Student: Which surface does this nanobody cover on the HEPN domain-containing protein from Thermococci?

Target sequence: MEEEMLRKINEYIESGDEYFKEGDYRLAFRSYLEAMYSISVYLIYRDLGMLLPPSGALGMVKIRYPDIYEVVEKYLPYETRITSVDEAVVKSIREDLIKVYKENI

Starting nanobody: QVQLVESGGGLVQPGGRLRLSCAASGFVFEVAEMQWYRQSPGTERELVAAIDGDGSSTDYGDSVKGRFTISRDNAKTTVYLEMNSLKPEDTATYYCSAALKRGEYWGRGTQVTVSS

This is the structural model for those sequences.
């Protein structure tokens, strides 16, 4: 249901903002990346009628919304390099996330 | 669910001041252009003021320029309208609205009455 997907996106962003204020940059980063995954699932469902898990939705986003996929791809390496996540990286993903949200939500 | 709740309206004498607030929830507040509209009975809704998501750009209706100020506090997810030098012509129901990509959302309004 679209409203539940939209709520999930908002919850991840709010959690990310709370972790950021507390200085929990790795948790903030994770929350923002989950928001990106949730946006991807929402957009594929909204526009194509397909309910896919995050990995499948990202595959479709690569084709259908390449500019959004580029944002996600930029941050994927940090999932396996979490020690490289600092305040600057978190600010960067948040800026990109908010732009994606504004342009598509 | 997007919710917008206006407050701060009331009865005030000509030349008086009021501050309206609009508390917002259910969306990422900082991405939305926020607006104040007003409507008197028998008239169409008219734009009073608008403010961009980051507060960098504002716009005002001609009849309120110099008297009203729109502002926002993104940490409190609230938009404000400071109304100075109020006139009987400002009497109306004032509505808060949010412009998102997926649509425009409205509050239920707050009454402002300017009368001696």
């Amino acid at each position: 249901m679209e409203e539940e997907m939209l709520r999930k996106i908002n919850e991840y962003i709010e959690s990310g903002d709370e972790y950021f204020k507390e200085g929990d940059y790795r948790l903030a980063f994770r929350s923002y990346l989950e928001a990106m995954y949730s946006i991807s699932v929402y957009l594929i469902y909204r526009d194509l009628g397909m309910l896919l898990p995050p990995s499948g939705a990202l595959g479709m986003v690569k084709i259908r919304y390449p500019d959004i996929y580029e944002v996600v791809e930029k941050y994927l390496p940090y999932e396996t390099r979490i020690t490289s996540v600092d305040e600057a990286v978190v600010k960067s993903i948040r800026e990109d996330l908010i732009k994606v949200y504004k342009e598509n939500i | 669910q997007v919710q917008l709740v206006e407050s701060g309206g009331g009865l005030v004498q000509p030349g008086g001041r009021l501050r309206l607030s609009c508390a917002a929830s259910g969306f990422v507040f900082e991405v939305a252009e926020m607006q104040w509209y007003r409507q008197s009975p028998g008239t169409e809704r008219e734009l009073v003021a608008a403010i961009d998501g980051d507060g960098s750009s504002t716009d005002y209706g001609d009849s309120v320029k110099g008297r009203f100020t729109i502002s926002r506090d993104n940490a409190k997810t609230t938009v404000y309208l400071e109304m100075n030098s109020l006139k009987p012509e400002d009497t109306a129901t004032y509505y808060c609205s949010a412009a998102l990509k997926r649509g425009e959302y409205w509050g239920r309004g707050t009454q402002v009455t300017v009368s001696s």

Tutor: It covers part of the N-terminal helix, the last helix and the C-terminal tip. All structures and binding changes here are computed, with no confirmation by measurement. Numbering is sequential along each chain.

In the binder's CDR1, the G26 and V28 backbones hydrogen-bond to target N10 and Y101 respectively, and E30 forms a salt bridge with target R94. In CDR3, K101 and R102 lie against the target's tip.

Student: What's the predicted outcome of F to Y at position 27 with V to Y at position 31?

Tutor: A large reduction. Binder F27 grazes target N10 and Y101, while V31 rests on target Y101 and K102. The variant has no reliable pose. Tyrosine may crowd position 31, but the edits cannot be separated.

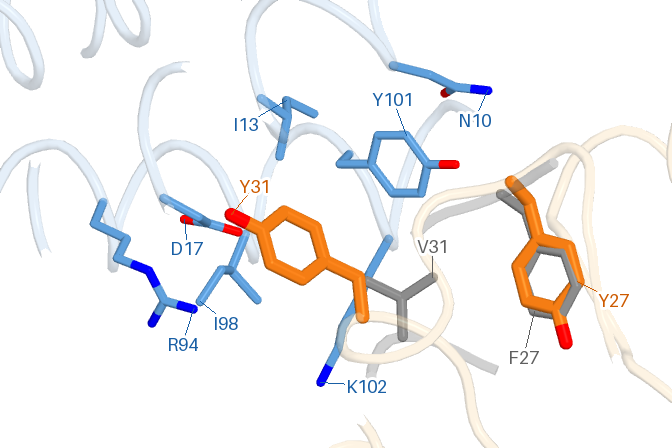
F to Y at position 27 and V to Y at position 31 near target N10, Y101 and K102, with old side chains gray, new ones orange and target residues blue. The close-ups each come from a single predicted structure, whose polar contacts are dashed; the text counts only contacts that most of the models share.

Student: Quick check on F to N at position 27 with E to D at position 30: gain, loss, or wash?

Tutor: A large predicted loss. CDR1 gives up an aromatic ring and shortens the acid that reaches target R94, and no dependable complex emerges.

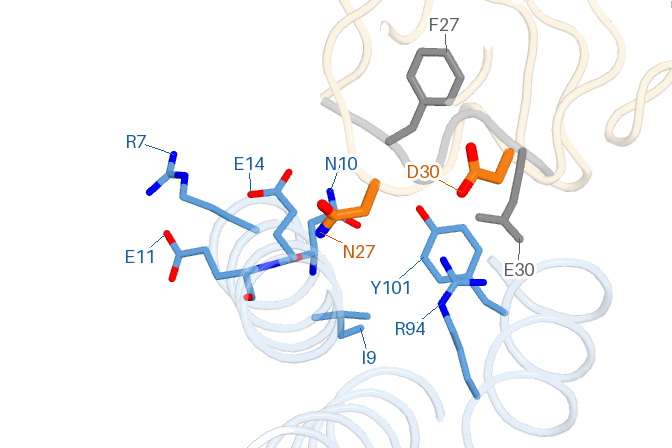
F to N at position 27 and E to D at position 30, laid onto the earlier pose near target N10, R94 and Y101.

Student: With only E to D at position 30, would you expect a stronger or weaker binder?

Tutor: Much weaker. Binder E30 pairs with target R94 and leans on target I98. Aspartate keeps the charge but is one carbon shorter, and that alone leaves the pose uncertain.

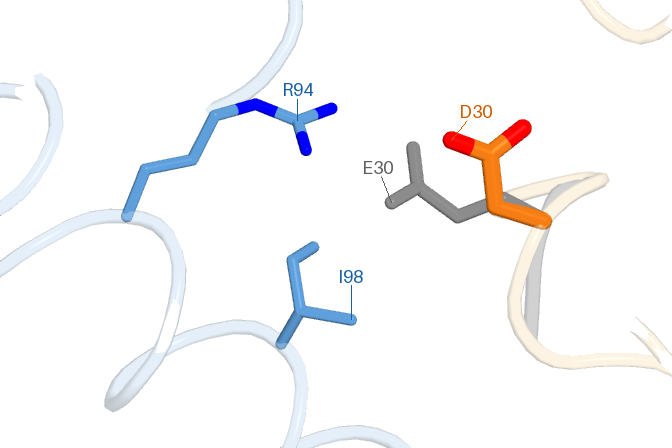
E to D at position 30, with target R94 and I98.

Student: What comes of D to S at position 52 with G to S at position 103?

Tutor: A predicted improvement, so this becomes the parent sequence for further edits. Position 52, in CDR2, has no steady target contact either way, while S103 in CDR3 newly brushes target I105. Binder V28 gains target I98, R102 trades target L6 for R46, and K101 leaves target N104 and I105. The loops may be resettling, though neither edit can take sole credit.

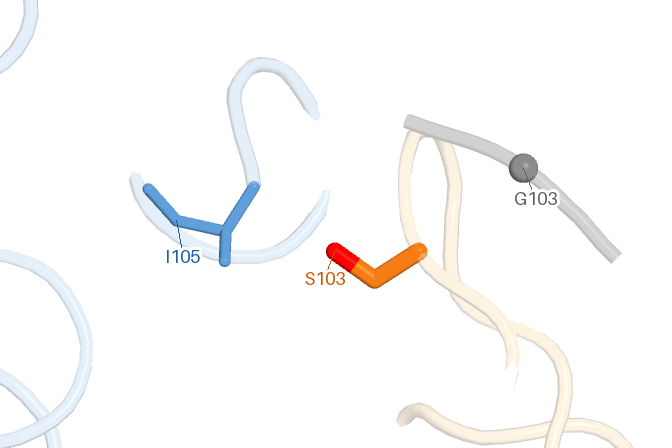
G to S at position 103, with target I105.

Student: L to I at position 100: gain, loss, or wash?

Tutor: A large predicted loss. Both side chains skim target Y101 and I105, and isoleucine also skims target K102. However, binder R102 loses its backbone hydrogen bond to target I105. Isoleucine branches closer to the backbone, which may distort CDR3.

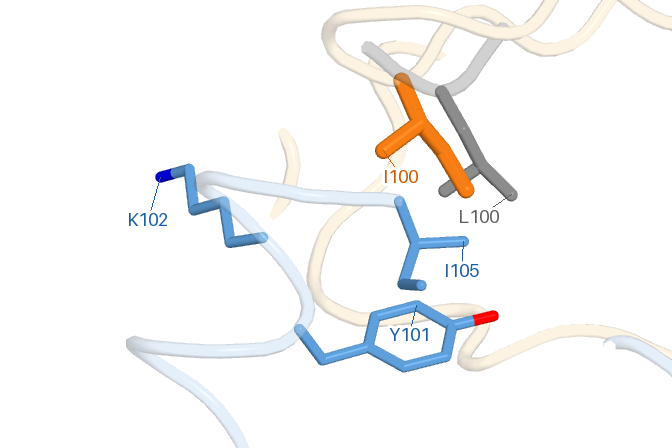
L to I at position 100, with target Y101, K102 and I105.

Student: Would L to I at position 100 with R to E at position 102 be stronger or weaker?

Tutor: Much weaker, by prediction. Binder R102 lies beside the likewise positive target R46, so an acid looks attractive, yet no credible pose results. Since I100 is harmful alone, this says little about glutamate.

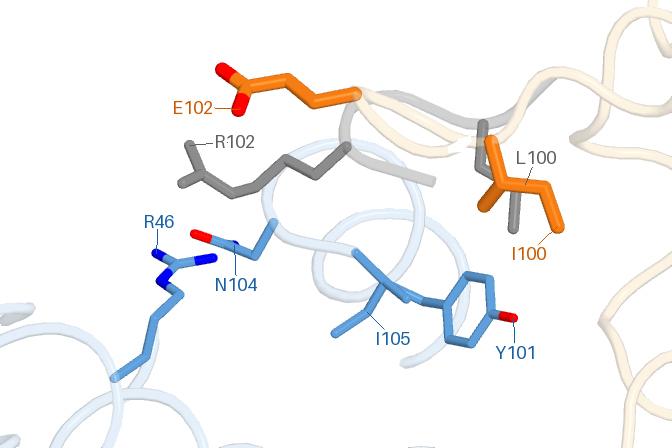
L to I at position 100 and R to E at position 102, laid onto the earlier pose near target R46, Y101 and I105.

Student: What's the outcome of F to I at position 27 with L to W at position 100?

Tutor: A large reduction in predicted binding. Both original residues lightly touch target Y101, and the variant cannot be placed reliably. Tryptophan may be too bulky, or CDR1 may need its ring.

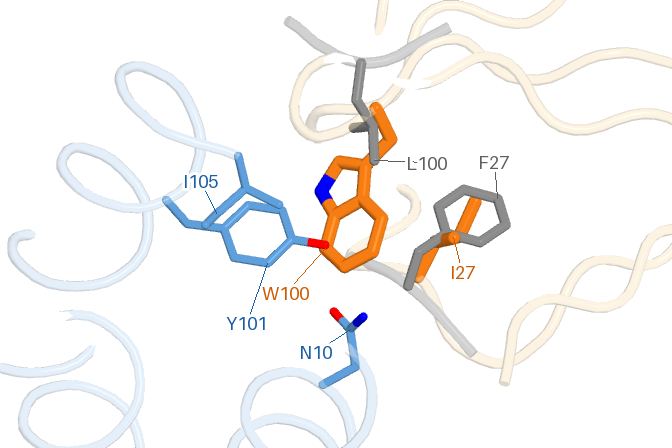
F to I at position 27 and L to W at position 100, laid onto the earlier pose near target N10, Y101 and I105.

Student: Quick check on S to N at position 103: gain, loss, or wash?

Tutor: A predicted gain, and it joins the parent sequence. Where serine only brushes target I105, asparagine hydrogen-bonds to that residue's backbone through both its main chain and its side chain. Binder L100 also settles against target Y101. The longer amide plausibly helps fasten the target's tip.

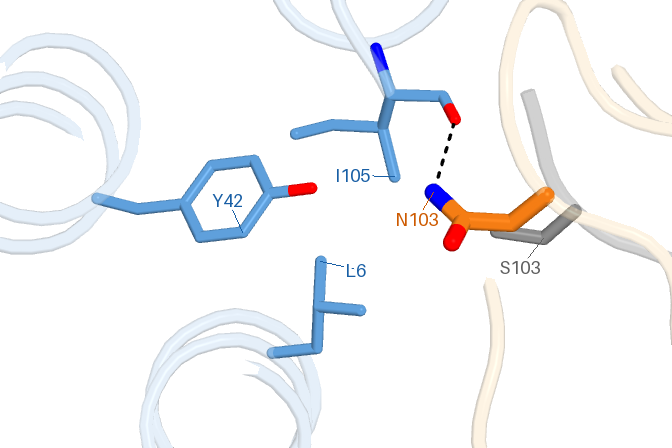
S to N at position 103, with target L6, Y42 and I105.

Student: Stronger or weaker with E to D at position 30 and K to I at position 101?

Tutor: Much weaker in the prediction. Binder E30 meets target R94 and K101 meets target E103, whereas the variant has no trustworthy pose. D30 is damaging by itself, so isoleucine's share is unknown.

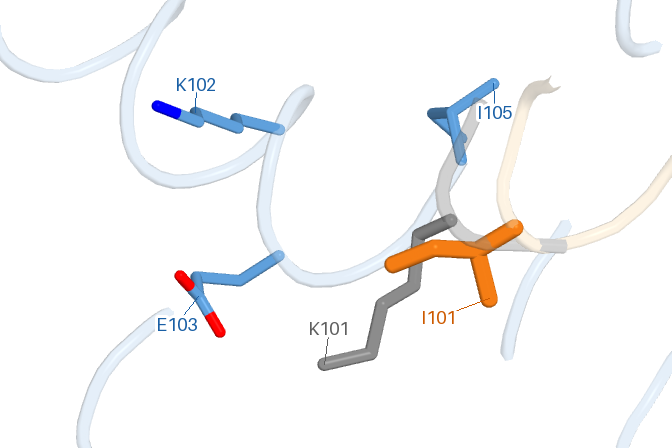
K to I at position 101, laid onto the earlier pose near target K102, E103 and I105.

Student: What results from K to N at position 101 with Y to L at position 105?

Tutor: A large predicted reduction. Binder N101 hydrogen-bonds to the backbone of target E103 but lacks lysine's complementary charge. Binder position 105 loses its faint touch on target L6, and L100 slips from target Y101, although R102 gains packing against target I105. Either edit could be responsible.

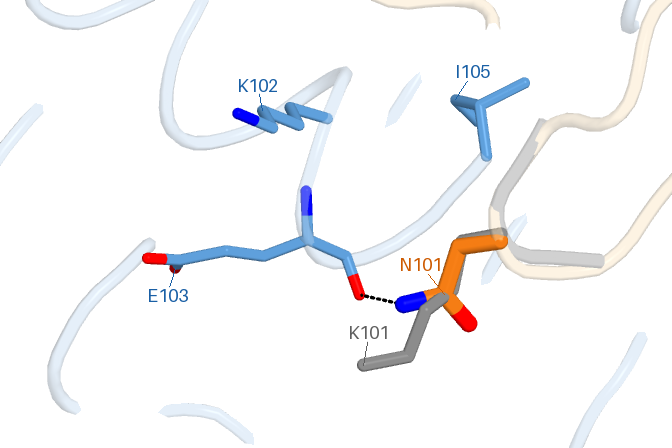
K to N at position 101, with target K102, E103 and I105.

Student: A to S at position 99 with R to Y at position 102: gain, loss, or wash?

Tutor: A predicted gain, and both enter the parent sequence. Binder position 99 makes no lasting target contact before or after. Y102 keeps the backbone bond to target I105 and lies against target R46, N104 and I105. A neutral ring probably relieves the repulsion between arginines while adding packing, though S99 may contribute.

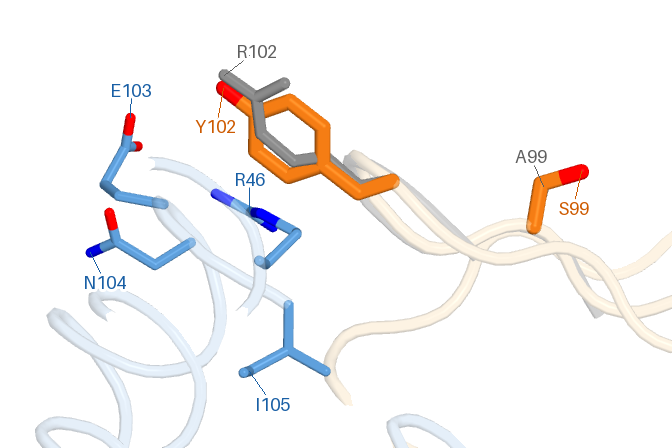
A to S at position 99 and R to Y at position 102, with target R46, N104 and I105.

Student: Would you call E to A at position 30 stronger or weaker?

Tutor: Neither; predicted binding is comparable, and the parent sequence keeps E30. Alanine gives up the salt bridge to target R94 with nothing in its place, so that bridge seems dispensable. Aspartate's penalty therefore probably has another cause, which the contacts don't reveal.

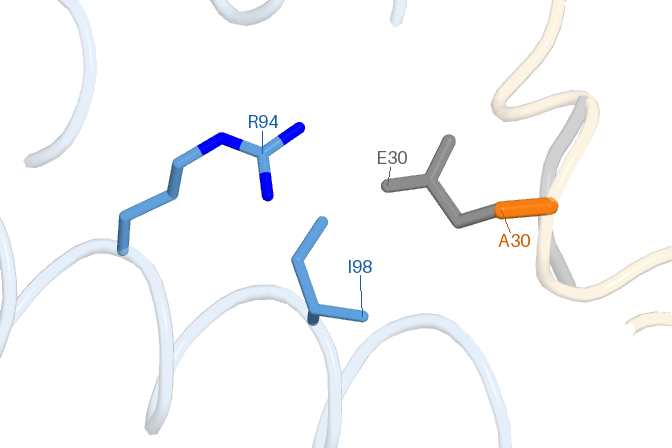
E to A at position 30, with target R94 and I98.

Student: What's the outcome of F to S at position 27 with E to G at position 30?

Tutor: A large predicted reduction. The binder sits differently: S27 hydrogen-bonds to target E2, and position 30 exchanges target R94 for backbone bonds to target E3 and R7. Removing a ring and adding flexible glycine may loosen CDR1.

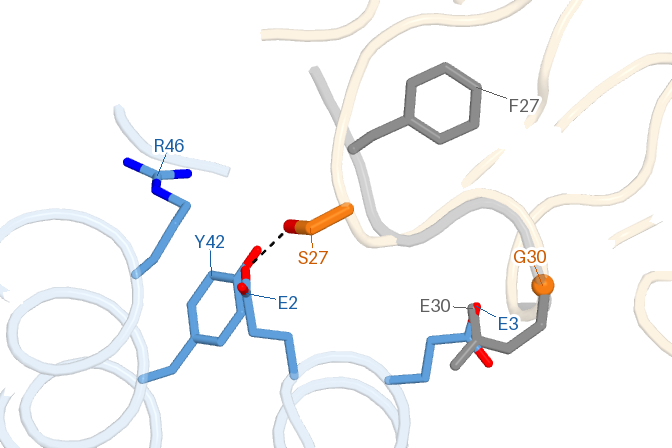
F to S at position 27 and E to G at position 30, with the old binder laid onto the new pose near target E2 and E3.

Student: G to Q at position 26 with L to I at position 100: gain, loss, or wash?

Tutor: A large predicted loss. The pose changes, with binder Q26 resting on target R94 in place of glycine's backbone bond to target N10. Binder I100 keeps target Y101 but loses I105. Isoleucine alone could account for the decline.

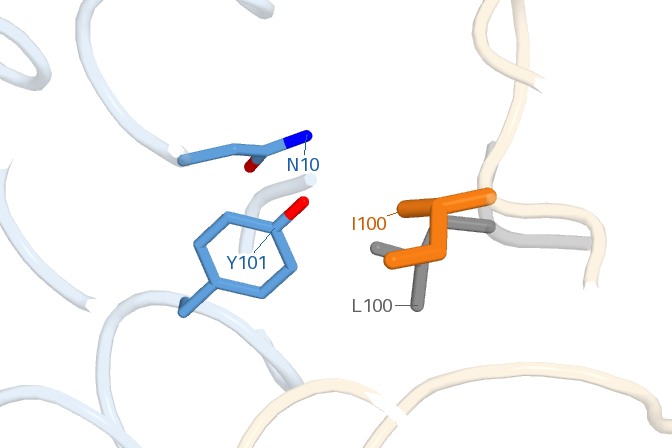
L to I at position 100, with the old binder laid onto the new pose near target N10 and Y101.

Student: With V to I at position 28 and Y to R at position 102, do you expect stronger or weaker binding?

Tutor: Much weaker. Binder I28 keeps valine's contacts with target I13, I98 and Y101. R102 puts positive charge back beside target R46 and sheds packing on target N104 and I105, while binder K101 loses a salt bridge the parent sequence makes with target E103. That suggests arginine is the main cost.

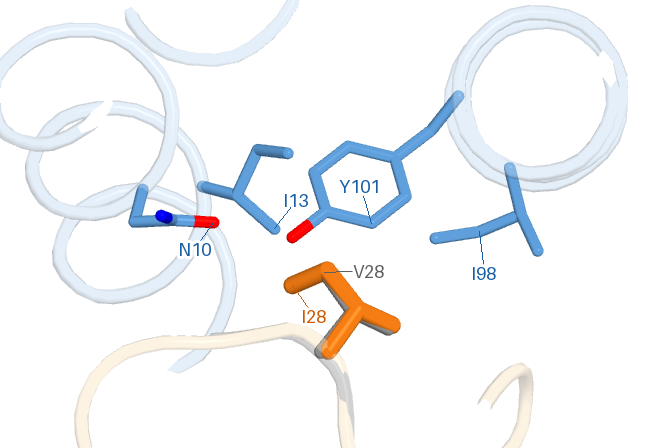
V to I at position 28, with target I13, I98 and Y101.

Student: What comes of F to M at position 27 with L to D at position 100?

Tutor: A large predicted reduction, with no convincing pose. Binder L100 nestles against target Y101 and I105, a nonpolar patch likely to suit an acid poorly. Losing the binder's F27 ring may also matter.

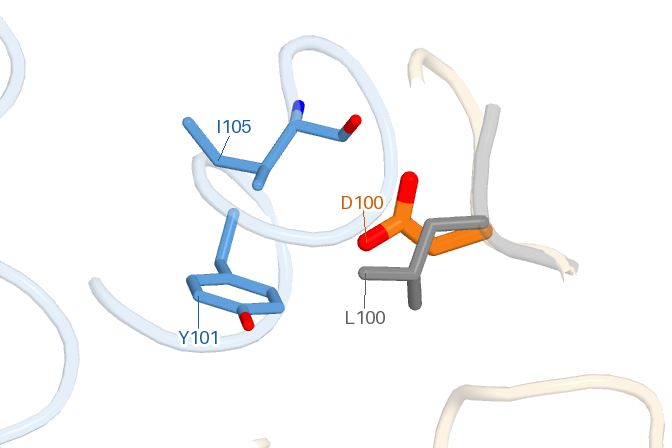
L to D at position 100, laid onto the earlier pose near target Y101 and I105.

Student: L to I at position 100 with Y to F at position 102: gain, loss, or wash?

Tutor: A large predicted loss. Binder I100 loses target I105, and F102, lacking the hydroxyl, loses target R46. Binder K101 swaps its salt bridge with target E103 for a bond to that residue's backbone. Given isoleucine's own penalty, the hydroxyl's value remains open.

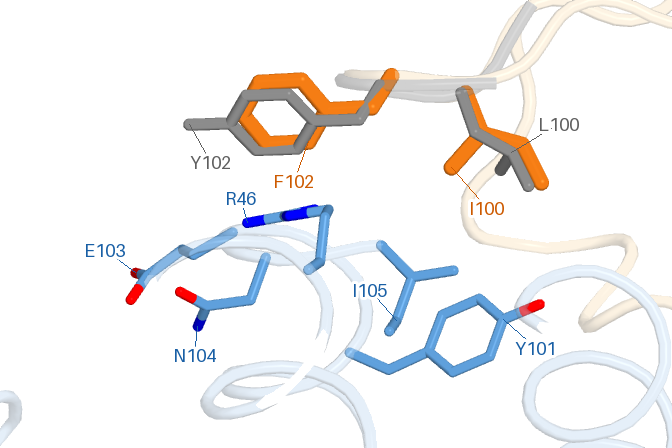
L to I at position 100 and Y to F at position 102, with target R46, Y101, E103 and I105.

Student: Which design is best overall?

Tutor: The one carrying D to S at position 52, A to S at position 99, R to Y at position 102 and G to N at position 103, by way of serine. It is predicted to bind far better than the start, with a confidently modelled interface.

Final sequence: QVQLVESGGGLVQPGGRLRLSCAASGFVFEVAEMQWYRQSPGTERELVAAISGDGSSTDYGDSVKGRFTISRDNAKTTVYLEMNSLKPEDTATYYCSASLKYNEYWGRGTQVTVSS

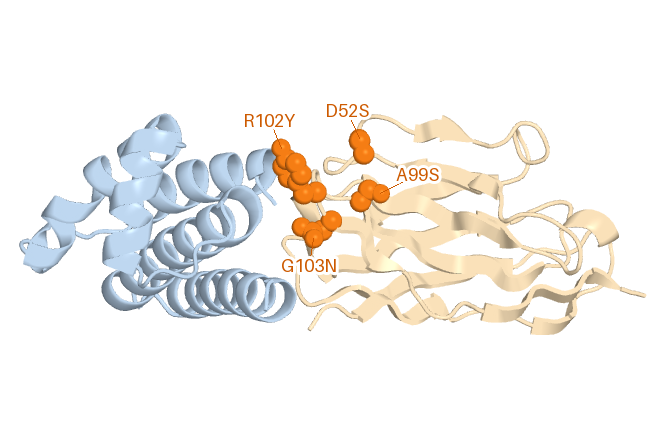
The final complex, with the target pale blue, the binder pale orange and side chains that differ from the start as orange spheres.

Student: What does this target want from a binder?

Tutor: The predictions favor a CDR3 that holds the target's C-terminal tip: leucine at 100 against target Y101 and I105, lysine at 101 beside target E103, a neutral ring such as tyrosine at 102 against target R46, and asparagine at 103 bonding to the backbone of target I105.

In CDR1, they favor keeping G26 by target N10 and the compact, nonpolar V28 and V31 around target Y101. Position 30 accepts glutamate or alanine. Binder F27 seems worth keeping despite its light contact, although it is never edited alone.

They disfavor aspartate at 30, isoleucine at 100 and, probably, positive charge beside target R46. Even edits that look conservative can carry a large predicted cost on this surface.